The target is a bacterial antitoxin VbhA domain-containing protein.

Target sequence: MPKTANGRVLERLLEPVSSSLNEEAARKLIGLRADRKAQARVEELARKCNEGELTPEERAEYETYVLAGDFIAILQAKARLLLSRRGQRA

Starting nanobody, numbered sequentially along the chain: QVQLVESGGGLVQAGGSLRLSCAASGFTDGTNEMAWFRRAPGKEREFVAAIHLKLDITFYTDSVKGRFTISRDHAKNTVSLQMNSLRPEDTAVYYCATFKSLLGTEYWGQGTRVTVSA

Nothing was assayed: all structures and effects on binding are predictions.

## Step 1: K54R+L103Q

Against the target, the K54R+L103Q variant is predicted to perform better than the starting design. In CDR2, R54 keeps the salt bridge to target D70 and adds packing on V66. In CDR3, Q103 still packs on target Q39 but leaves E43. Arginine's longer reach may help, although neither mutation is tested alone. This variant becomes the template, the best design so far and the basis for further mutations.

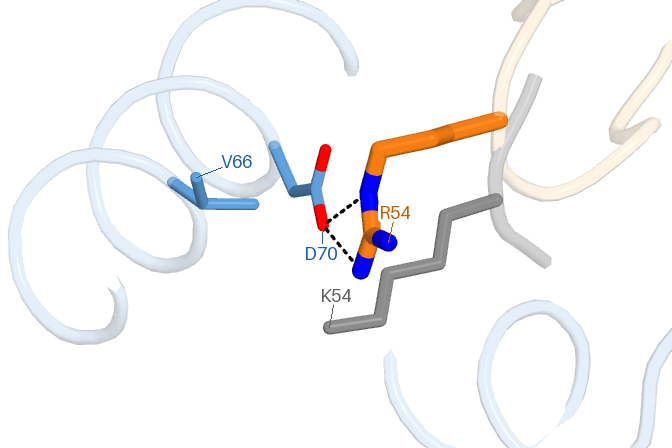
K54R beside target V66 and D70, with the old side chain gray, the new one orange and target residues blue. Only one of the repeated predictions is pictured each time, with dashes for its possible hydrogen bonds; only those that persist from model to model count as bonds in the text.

## Step 2: L55A+D56M

The model suggests that L55A+D56M leaves affinity lower than the template's. In CDR2, L55 packs against target N6, G7 and D70, whereas alanine only grazes G7 and loses the backbone hydrogen bond to T4. Binder M56 finds no lasting contact. The lost packing probably contributes, and the template stands.

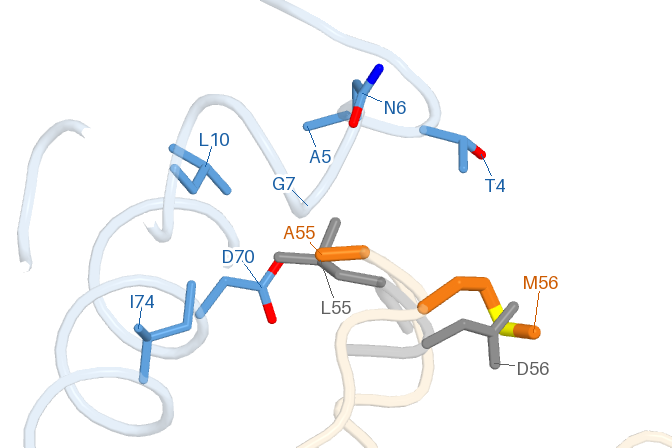
L55A+D56M near target T4, N6, G7 and D70.

## Step 3: H52I+D56G

Against the template, H52I+D56G likely wins on binding. CDR2 position 52 trades a hydrogen bond to target D70 for added packing on A73 and I74, a nonpolar helical patch that plausibly suits isoleucine. Binder G56, like the aspartate, only brushes the target's N-terminus. Both mutations are carried forward.

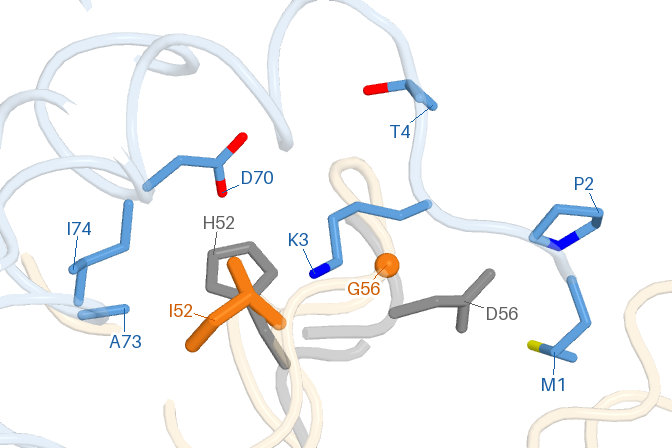
H52I+D56G with target M1 to T4, D70, A73 and I74.

## Step 4: F59I+S101M

The F59I+S101M variant should bind less tightly than the template. In CDR2, I59 keeps target A77 and K78 but exchanges I74 for L81. In CDR3, M101 lacks serine's hydrogen bond to the target G69 backbone and shifts toward R33 and A34, perhaps because it is too long for serine's site. Neither mutation is kept.

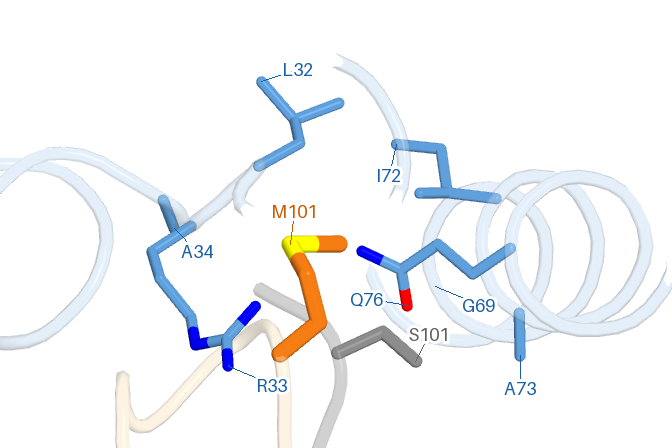
S101M among target R33, A34, G69, I72 and A73.

## Step 5: D29N+N32Q+I52Y+T58L

With D29N+N32Q+I52Y+T58L, the binder is expected to bind far less avidly, so the template stays. In CDR1, Q32 loses asparagine's hydrogen bond to target D70, while binder N29 adds one to target N50. In CDR2, Y52 shifts from target D70 toward A77, and binder L58 makes no stable contact. The salt bridge from binder E33 to target R80 also breaks. Disruption along this target helix may explain the drop.

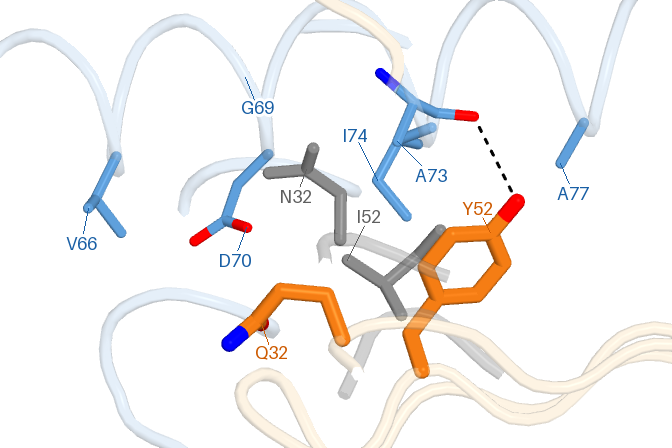
I52Y and N32Q with target G69, D70, A73, I74 and A77.

## Step 6: S101D+G104S

The S101D+G104S variant is predicted to perform far worse against the target than the template and is set aside. In CDR3, S104 gains packing on target R33, but binder D101 loses the hydrogen bond to the target G69 backbone. Binder K100 also loses its salt bridge to target E43. A carboxylate cannot replace serine as a hydrogen-bond donor and may be costly to bury here.

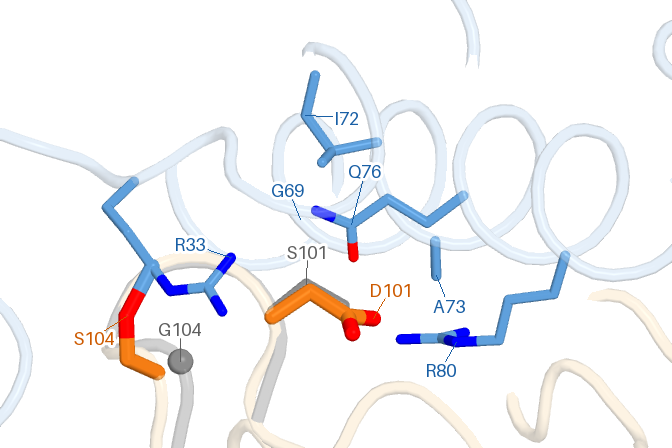
S101D+G104S beside target R33, G69, A73 and Q76.

## Step 7: S101Y+Q103K

Modelling suggests that S101Y+Q103K leaves affinity lower than before. Binder Y101 moves from target G69 and A73 toward the L32 to A34 loop, much as methionine does, again suggesting too much bulk. Binder K103 only skims target Q39, giving up glutamine's packing on V42 and hydrogen bond to E43. The template is unchanged.

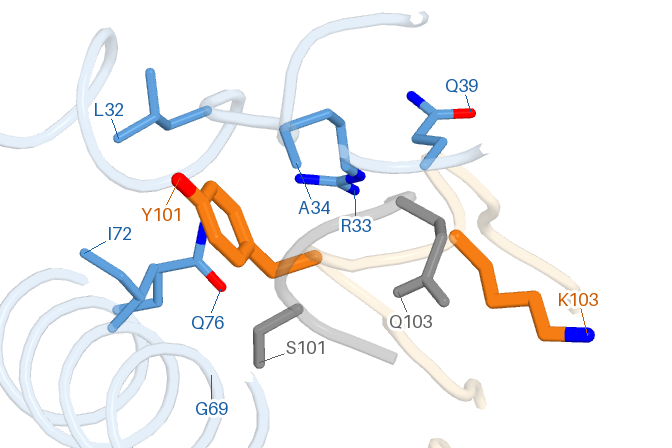
S101Y+Q103K with target L32 to A34, Q39 and I72.

## Step 8: I51Y+L55F+I57T+S101E

Against the template, I51Y+L55F+I57T+S101E likely loses on binding and is not retained. In CDR2, Y51 has no steady partner, F55 leaves target T4 for L67, F71 and I74, and the smaller binder T57 loses target K3 and G7. Binder E101 gives up the hydrogen bond to target G69, and the salt bridges to target R80 and E43 disappear. The cost cannot be assigned to one mutation.

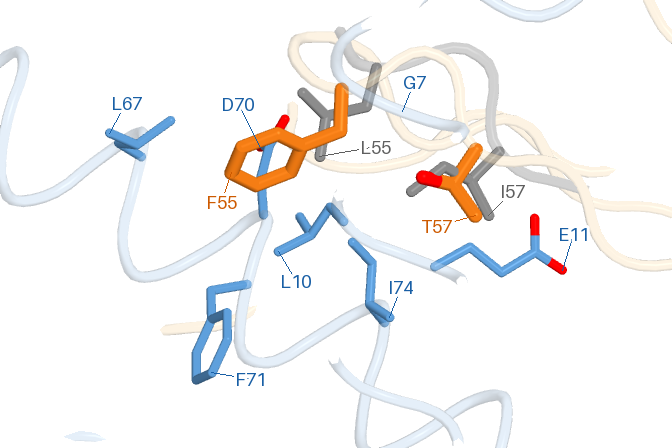
L55F and I57T among target G7, L10, E11, L67, F71 and I74.

## Step 9: F27Q+F59L

The F27Q+F59L variant should bind about as well as the template. CDR1 position 27 loses its contact with target N50, and binder L59 keeps target A77 and K78 while releasing I74. Neither aromatic ring appears essential, though new packing elsewhere may compensate. The template keeps both phenylalanines.

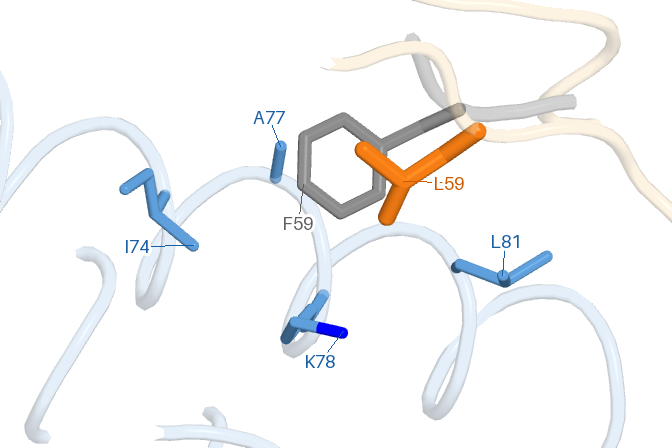
F59L facing target I74, A77, K78 and L81.

## Step 10: F27H+L55N

With F27H+L55N, the binder is predicted to bind less avidly. Binder N55 preserves the backbone hydrogen bonds to target T4 but sheds packing on N6, L10 and D70. Binder H27 loses target N50, a loss tolerated in step 9, so the small polar residue at 55 is the likelier cause. Both mutations are dropped.

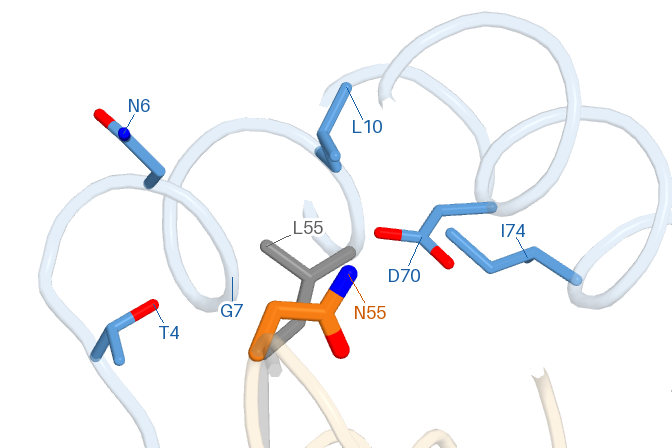
L55N near target T4, N6, G7, L10 and D70.

## Step 11: G30L+L55Y+Q103L+T105K

Against the target, the G30L+L55Y+Q103L+T105K variant is computed to outperform the template. In CDR1, L30 packs on target V42, where glycine only grazed Y62. Binder Y55 retains leucine's contacts, and K105, like the threonine, has no steady partner. Binder L103, the starting residue, packs on target Q39 and E43 but loses V42 and the E43 hydrogen bond. The nonpolar contact at 30 may contribute, but is not isolated. All four mutations enter the template.

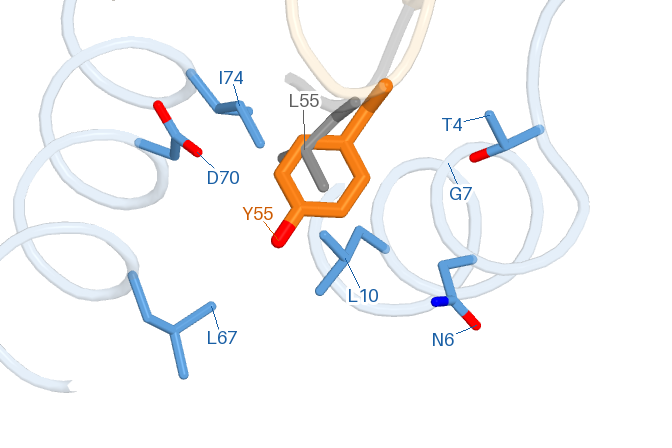
L55Y beside target T4, N6, G7, L10 and D70.

## Step 12: I52H+S101A

The model suggests that I52H+S101A leaves affinity about where it was, and the template stands. Binder H52 gives up target A73 but packs on D70 and hydrogen-bonds to its backbone. Binder A101 keeps target I72 and A73 without serine's bond to G69. Small size may therefore matter more at 101 than the hydroxyl does.

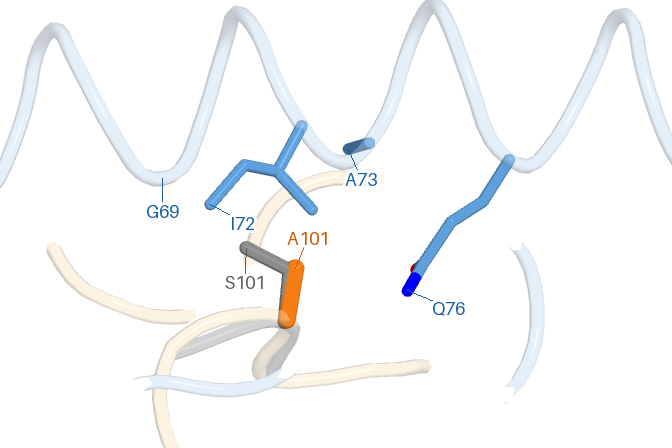
S101A with target G69, I72, A73 and Q76.

## Step 13: I57N+L102T

Compared with the template, I57N+L102T likely loses on binding. Binder N57 forms hydrogen bonds to target G7 and E11 but no longer packs on I74. In CDR3, T102 bonds to the backbone of target Y65 and G69 while losing packing on A34 and G69. The new polar bonds apparently do not repay the lost nonpolar contact, and neither mutation is kept.

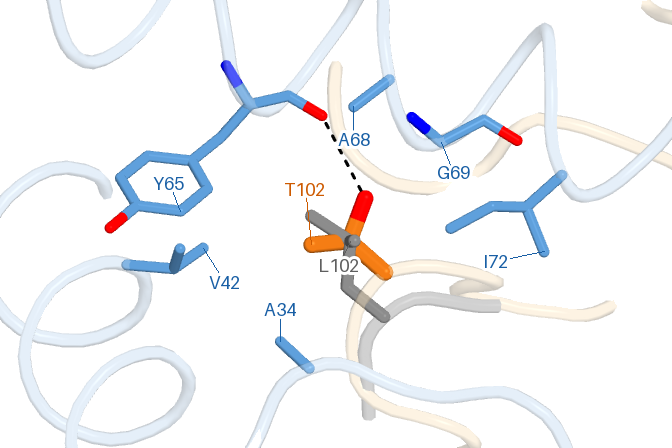
L102T among target A34, Y65 and G69.

## Step 14: D29S+Y55F+F99Y+S101A

The D29S+Y55F+F99Y+S101A variant should bind roughly as well as the template, which remains in place. Binder F55 reproduces tyrosine's contacts, and Y99 in CDR3 still lies against target R80. Binder S29 and A101 lose hydrogen bonds to target Y62 and G69, respectively, but keep their packing. Preserved packing plausibly accounts for the tie, which also suggests that F55 alone does not explain step 8.

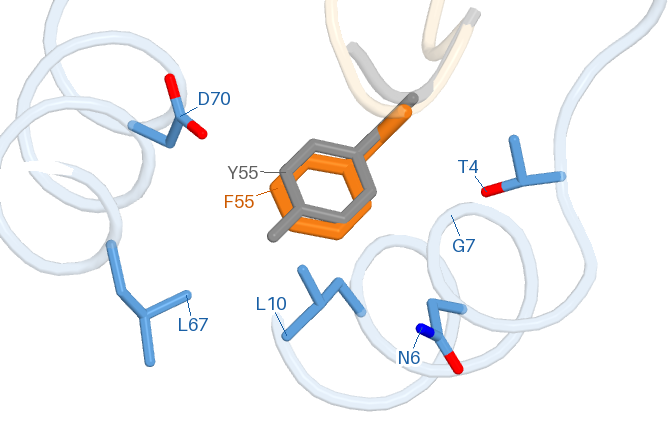
Y55F near target T4, N6, G7, L10 and D70.

## Step 15: E33W+I51F+F99W+L102W

With E33W+I51F+F99W+L102W, the binder is expected to bind far less avidly. In CDR1, W33 replaces the salt bridge to target R80 with packing on A73 and A77. Binder W102 shifts from target Y65 and G69 toward L32, R33, A68 and I72. Binder W99 stays on target R80, and binder F51 reaches target M1. The lost charge pair and added bulk are both plausible causes, and the template stays.

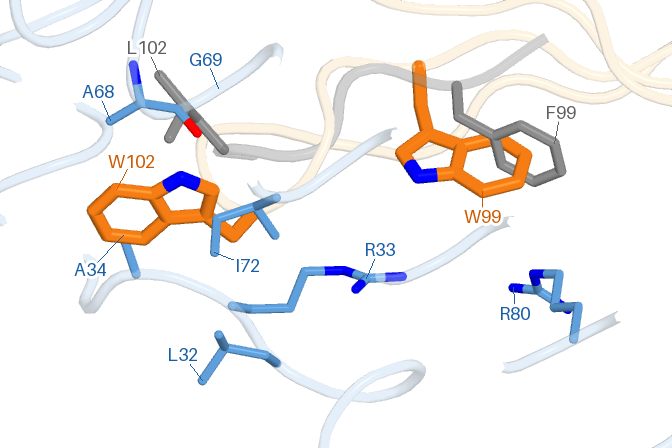
L102W and F99W with target L32 to A34, A68, I72 and R80.

## Step 16: G56V+L102S

The G56V+L102S variant is predicted to perform worse against the target than the template and is not adopted. Binder V56 gains packing on target M1 to K3. Binder S102, however, loses the backbone hydrogen bond to target A34 and makes only glancing contact with A34, Y65 and G69. As in step 13, a small polar residue seems unable to fill leucine's place.

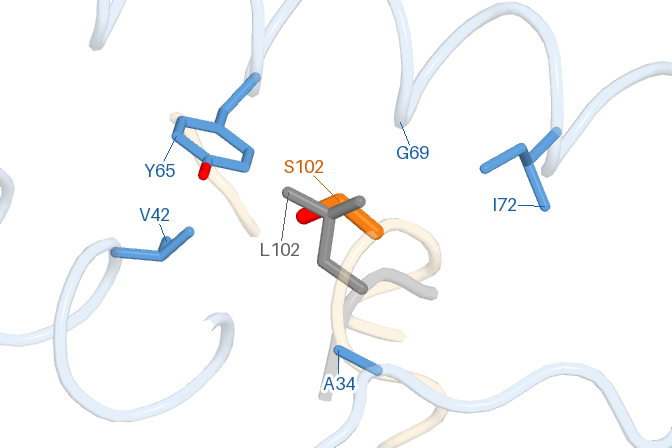
L102S beside target A34, Y65, G69 and I72.

## What the predictions favor

The best design is the step 11 variant, predicted to bind far better than the start. It differs from the start by G30L+H52I+K54R+L55Y+D56G+T105K.

Final sequence: QVQLVESGGGLVQAGGSLRLSCAASGFTDLTNEMAWFRRAPGKEREFVAAIILRYGITFYTDSVKGRFTISRDHAKNTVSLQMNSLRPEDTAVYYCATFKSLLGKEYWGQGTRVTVSA

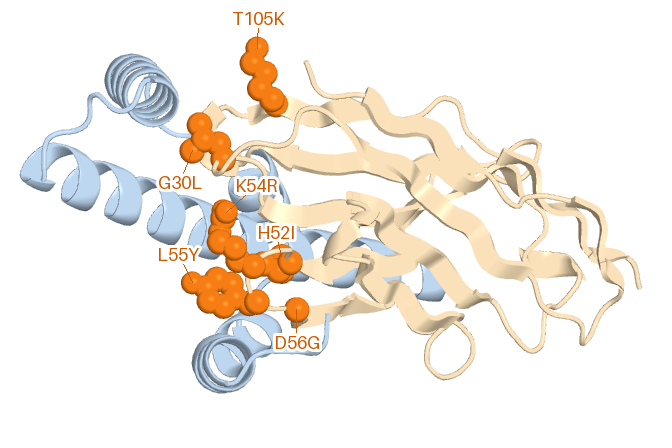
The final complex, with the target pale blue, the binder pale orange and side chains that differ from the start as orange spheres.

Because every step combines mutations, preferences at single positions are inferences. The predictions favor nonpolar packing along the target helix from Y65 to L81, supported by salt bridges from binder R54, E33 and D62 to target D70, R80 and R85, respectively. In CDR2, they favor leucine or an aromatic residue at 55 against target N6, G7 and L10, isoleucine at 57 against target I74, and glycine at 56. Binder position 52 accepts isoleucine or histidine, and 59 phenylalanine or leucine.

In CDR3, the predictions favor phenylalanine or tyrosine at 99, serine or alanine at 101, leucine at 102, and leucine or glutamine at 103. In CDR1, the best design has leucine at 30 and retains N32, which hydrogen-bonds to target D70. The changes to avoid, on these predictions, are bulky or acidic residues at 101, small or strongly polar replacements at 55, 57 and 102, and large aromatics at 33, 52 or 102.